The binder covers a surface of an OmpA-like domain-containing protein from Comamonadaceae, made up of the exposed faces of several strands and the loops and helices beside them. This surface mixes acidic and basic side chains with a few hydrophobic ones. The binder is a 91-residue minibinder that meets it with its third and fourth helices and the loop between them.

Target sequence: MIYFDYNSSEIKPEGVELIDAHARFLIANKTRQVSLEGHTDERGGREFNLALGQKRAEAVRTRMRLQGVTDIQMEAVSFGKEKPAAAGNDDAAHAQNRRAEINYAR

Starting binder sequence: PSEELVEEIIRLLRLIAEEGDAGLAEKAERLIRVFEETRDAEEIREAQKELNEAMIKYMASENYSKEVLDYFNQLRPLVRRAISEELEARQ

The two are predicted to dock like this:
């Protein structure tokens, strides 16, 4: 997973390394499909969080595209706050939910 | 892609079209036609991108259905598999 700070869609340095590893795999396996799924913590409205989740998923997609992955292998989608990874409203849950998931077709 | 996979994809798309809003239904029906007519990987991907955009708009609405979201999440890995199978057939 790629984690984000509050209200940010910027990829952290450790996230870049992970994305590039996935990109190398996809380039070597041109029929494989990946789902890039953006999420937020629960704070804020549904529409704002859907847009923020989309920016997070698109940031990952853009980095993979720069590495040579083509759009036919990638789906970018946002769930905003609608699919939390961690329940609750504490800082630990928020940090786990501010994420983009890199999911393969299983 | 296999006929069994296509049948399940169409079943889920019909549920989304019946229970979603008009915008979502339009995009779901377009993707059904792609699977019925061509099953071309690029056409599938393009129609799926439009469906995903319509789904985001639907989810932003006041009273979207969690059940429709569930159908959408069951659908997505099947569509990705269909694209993968079509690409594999080209090799």

All structures and outcomes here are model predictions, untested by experiment. Each design is built on and compared with the parent, the best design up to that point.

The first design carries E62P. Binder E62, in the loop between the two helices, hydrogen-bonds through its backbone to target R46. Predicted binding is essentially unchanged, and the starting design remains the parent. Proline only grazes R46, which suggests that this hydrogen bond is dispensable.

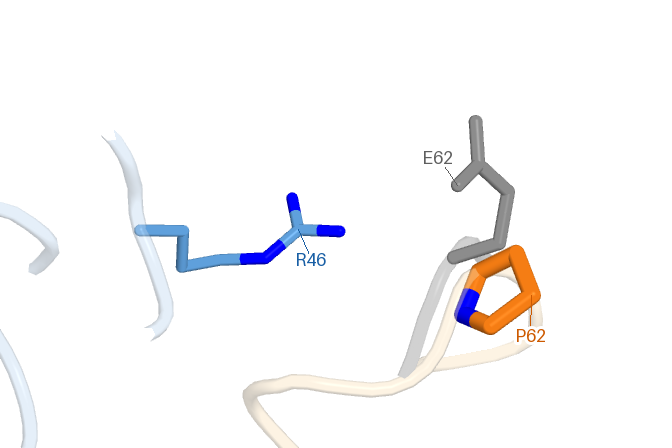
E62P near target R46, with the old side chain in gray, the new one in orange and target residues in blue. In every panel, a dashed line is a polar contact in that particular model; the text counts only contacts that most of the models share.

The next design combines L69F and Q91H. Binder L69, in helix 4, packs against target F79, while the C-terminal Q91 brushes target T31. Predicted affinity is lower. F69 reaches both F79 and K83 on the target, but H91 finds no steady partner, and binder R76 stops packing on target E75. The larger ring may fit less well, though either substitution could be responsible.

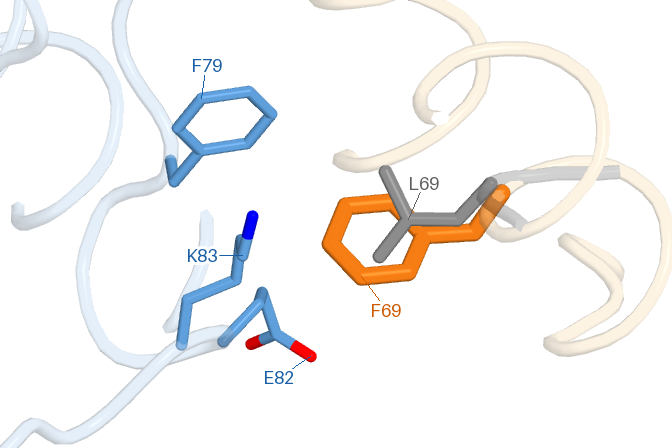
L69F beside target F79, E82 and K83.

R45K and N73M come together. In helix 3, binder R45 hydrogen-bonds to target Q33 and the backbone of I72 and M74, and packs on I72 and E75. Binder N73, in helix 4, rests on target F79. The calculation favors the pair, and this design becomes the parent. K45 keeps the bonds to Q33 and M74 and the packing on I72, while M73 lies against both F79 and K83. Methionine plausibly suits the aromatic ring and the lysine's hydrocarbon stem better than asparagine does, but the two contributions cannot be separated.

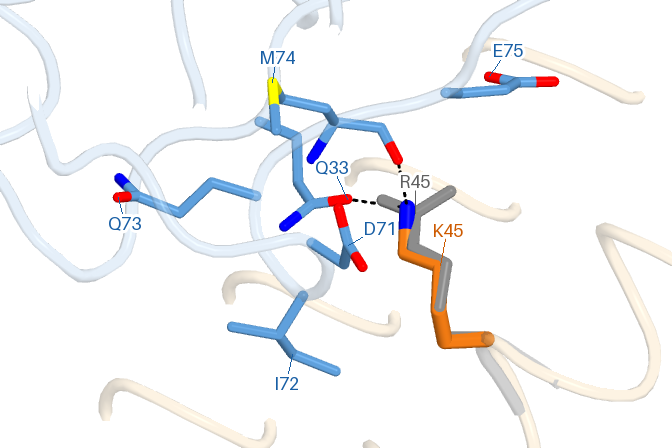
R45K among target Q33, I72, M74 and E75.

Y64A is paired with L87T. Binder Y64, in the loop, packs on target R46 and E82 and hydrogen-bonds to E82; binder L87, late in helix 4, packs on target T31 and I72. By the model, this design is far less likely to bind, and no reliable complex emerges. Both side chains shrink, probably weakening opposite ends of the interface at once.

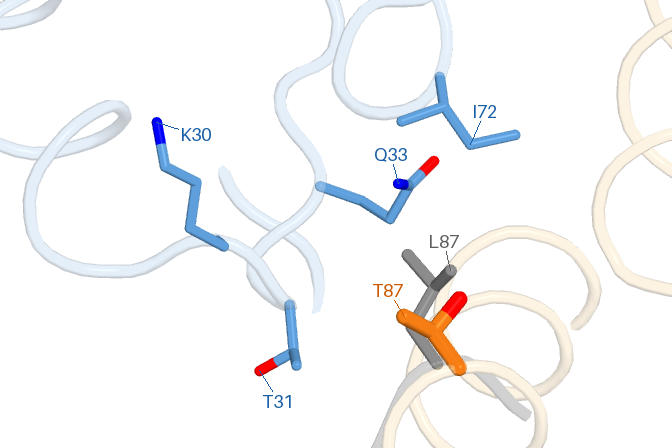
L87T, laid onto the parent's pose, near target T31, Q33 and I72.

Another design makes Q48K and Y64E. Binder Q48, in helix 3, packs on and hydrogen-bonds to target E75, and Y64 sits against target R46 and E82. Predicted binding is much weaker, and the model cannot place the binder with confidence. A glutamate at 64 might be repelled by E82. Both designs lacking the tyrosine fare badly, hinting that it matters, although each carries a second substitution.

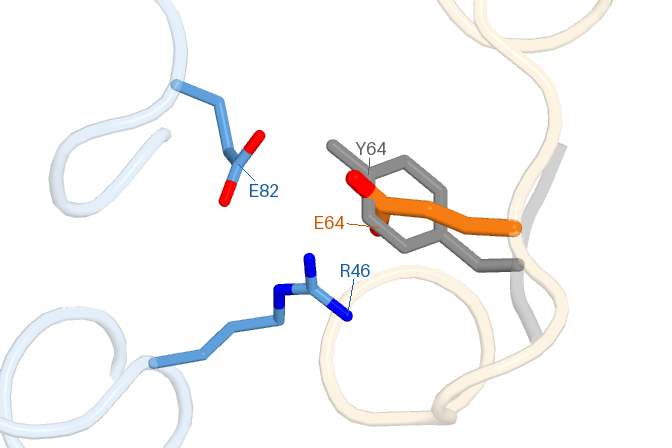
Y64E with target R46 and E82.

R76K is made alone. Binder R76, in helix 4, forms salt bridges with target E37 and E75, hydrogen-bonds to S35 and packs on F79. Predicted affinity is higher, so K76 joins K45 and M73 in the parent. Lysine keeps all these interactions, while binder I56 gains packing on target V77 and binder R80 on target E75. The slimmer cation may let the helices settle closer to the strands.

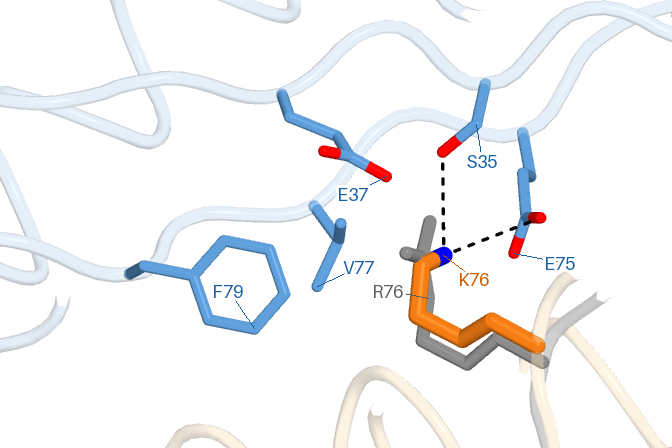
R76K with target S35, E37, E75, V77 and F79.

S61T and F72A follow. Binder S61, in the loop, makes a backbone hydrogen bond to target R46, and binder F72, in helix 4, packs on target V77 and F79. The combination is computed to be strongly unfavorable. T61 retains the bond, but A72 has no lasting contact with the target, and binder I56, M59 and R80 each lose an interaction. Removing the ring from the hydrophobic patch is the likelier cause.

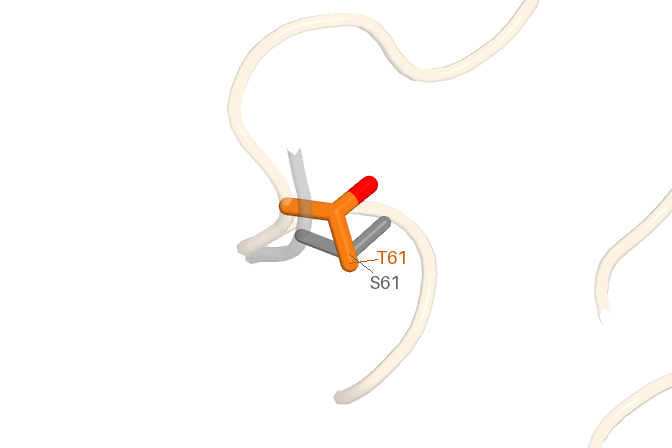
S61T, with no target residue near enough to be drawn.

The next pair is K45Y and K76R. Binder K45 touches target Q33, I72 and M74, while K76 bridges target E37 and E75. Predicted binding is weaker. Y45 hydrogen-bonds instead to target R61 and the D71 backbone, packing on D71 and I72. R76 keeps the salt bridges, but binder I56 leaves target V77. Undoing the favorable R76K could explain the decline, so the tyrosine's own effect is unclear.

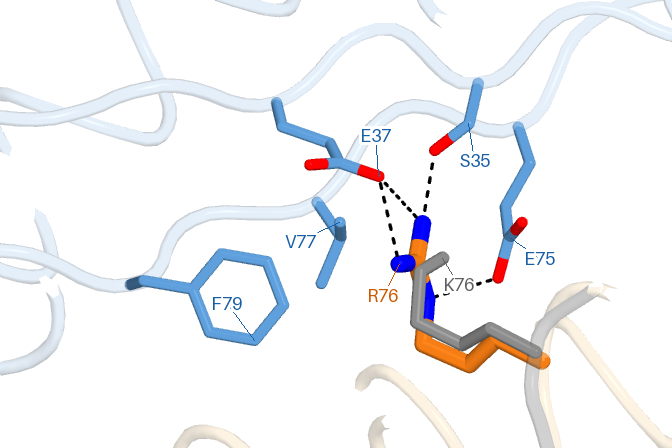
K76R with target S35, E37, E75, V77 and F79.

A60S is combined with L69D. Binder A60, at the end of helix 3, packs on target E47, and L69 lies against target F79 and K83. The calculation strongly disfavors this design and finds no dependable binding arrangement. Placing a carboxylate against F79 is probably more costly than adding a hydroxyl at 60, though neither is tested alone.

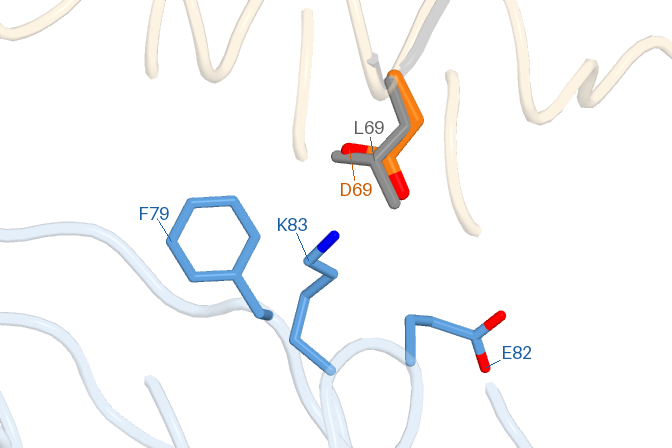
L69D, laid onto the parent's pose, beside target F79, E82 and K83.

K45F and N52E both alter helix 3. Binder K45 hydrogen-bonds to target Q33 and the M74 backbone, while N52 hydrogen-bonds to target E75 and packs on V77. Predicted affinity is far lower. F45 packs on target D71 and I72 without hydrogen bonds, E52 brings a negative charge next to E75, and binder Q48 loses its hold on E75. Repulsion between the two glutamates is a likely contributor.

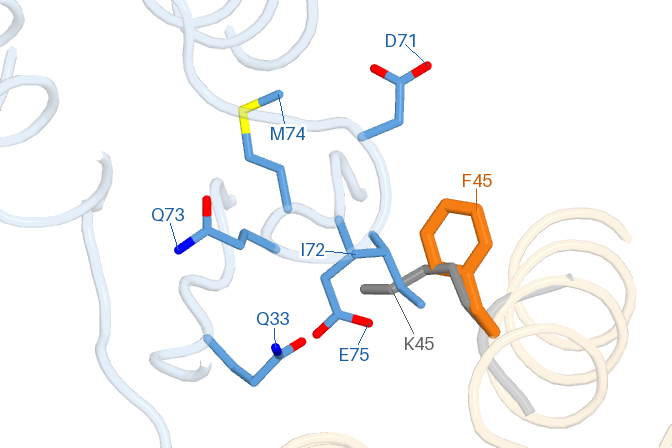
K45F among target Q33, D71, I72 and M74.

A60G removes the methyl group that the binder rests on target E47. The model rates binding about as likely as before, and the parent is kept. Glycine makes only glancing contact with target R46, E47 and L50, so the methyl seems to add little.

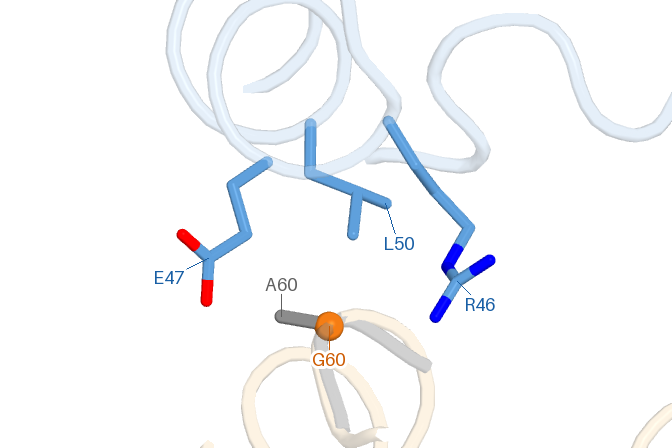
A60G near target R46, E47 and L50.

Q48F replaces the binder glutamine that packs on and hydrogen-bonds to target E75. Predicted binding is much weaker. The ring still touches E75 but cannot donate a hydrogen bond, and binder M59, F72 and R80 each lose a contact. A bulky nonpolar group beside this carboxylate may disturb how the whole binder sits.

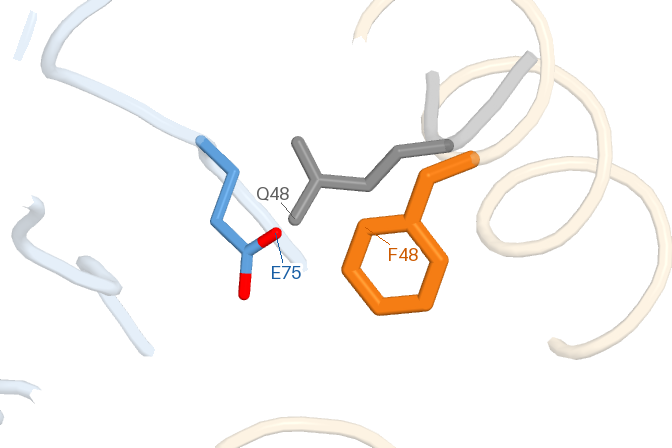
Q48F against target E75.

M59V changes a helix 3 residue that packs on target L50, F79 and E82 and makes a backbone hydrogen bond to R46. The substitution is computed to be very unfavorable, leaving the binder's position uncertain. Valine is probably too short to span those partners, and its branched shape suits a helix less well.

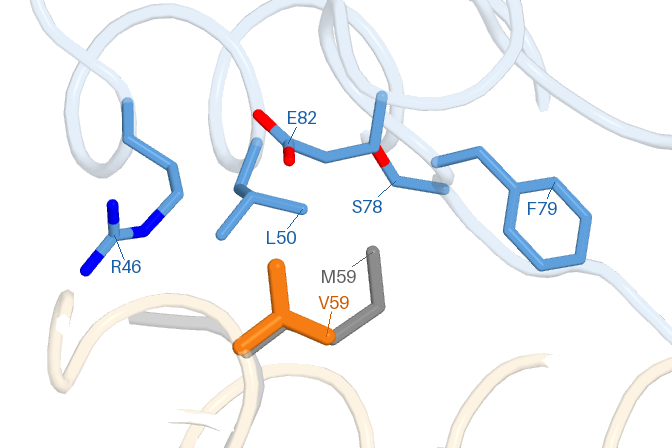
M59V, laid onto the parent's pose, among target R46, L50, F79 and E82.

In helix 4, S84V replaces a serine that hydrogen-bonds to the backbone of target T31. The calculation disfavors it. Valine packs on target Q33 instead, and binder L87 slips off target I72. The new packing apparently does not repay the lost hydrogen bond.

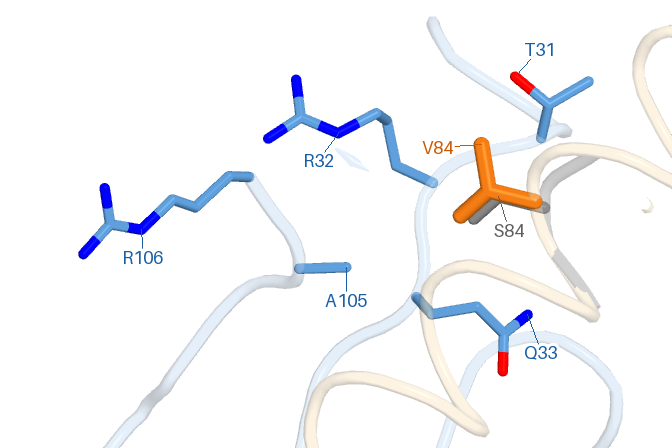
S84V near target T31, R32 and Q33.

R80Y also lies in helix 4, where binder R80 forms a salt bridge with target E75 and packs on Q33, S35 and E75. By the model, the variant is much less likely to bind. Tyrosine keeps the packing, reaches target A105 and hydrogen-bonds to S35, but the salt bridge is gone and binder I56 and F72 both leave target V77. Binder K45 now pairs with E75, seemingly without making up for these losses.

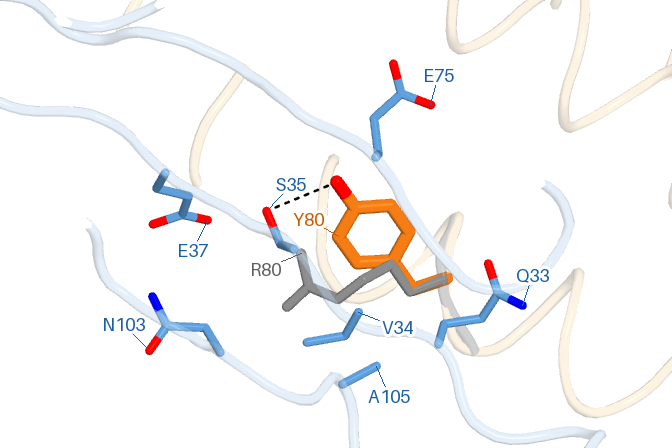
R80Y among target Q33, S35, E75 and A105.

K45F is next paired with K76H. Binder K45 contacts target Q33, I72 and M74, and K76 forms salt bridges with target E37 and E75. Predicted affinity is about level, and the parent stays. F45 packs on target D71 and I72, H76 hydrogen-bonds to both glutamates, and binder R80 gains hydrogen bonds to target Q33 and the I72 backbone. These may offset the lost interactions, including those of binder Q48 with E75. Since F45 is tolerated here, N52E looks the likelier cause of the earlier drop.

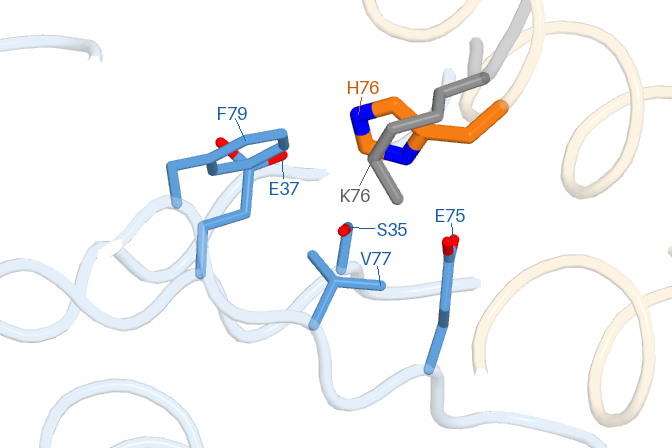
K76H with target S35, E37, E75, V77 and F79.

The best design overall carries R45K, N73M and R76K. Its predicted binding is far stronger than that of the starting design, and its interface is modelled with confidence.

Final binder sequence: PSEELVEEIIRLLRLIAEEGDAGLAEKAERLIRVFEETRDAEEIKEAQKELNEAMIKYMASENYSKEVLDYFMQLKPLVRRAISEELEARQ

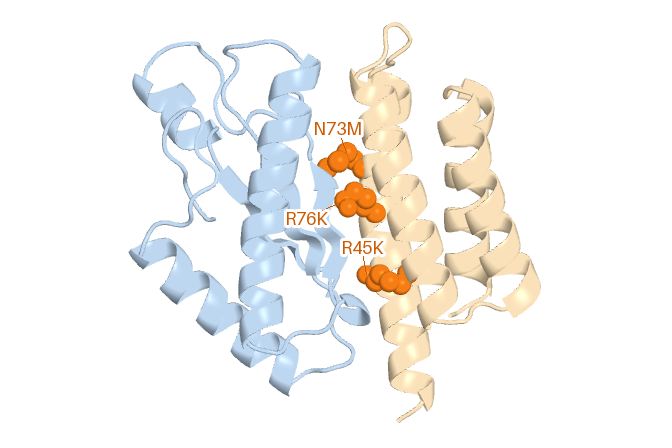
The final complex, with the target in pale blue, the binder in pale orange and the substituted side chains as orange spheres.

Against this target, the predictions favor hydrophobic cover over target L50, V77 and F79, supplied by binder M59, L69, F72 and M73, with Y64 alongside on target R46 and E82. The evidence is most direct for M59, since the others change only in pairs. Target E37 and E75 are best met by cations and hydrogen-bond donors: lysine rather than arginine at binder position 76, arginine at 80, and amides at 48 and 52. A small donor at 84 suits the target T31 backbone, while binder positions 60 and 62, and perhaps 45, allow more freedom. The calculations argue against shortening the hydrophobic side chains, placing acids beside target E75, E82 or F79, and putting aromatic rings at binder positions 48 or 80.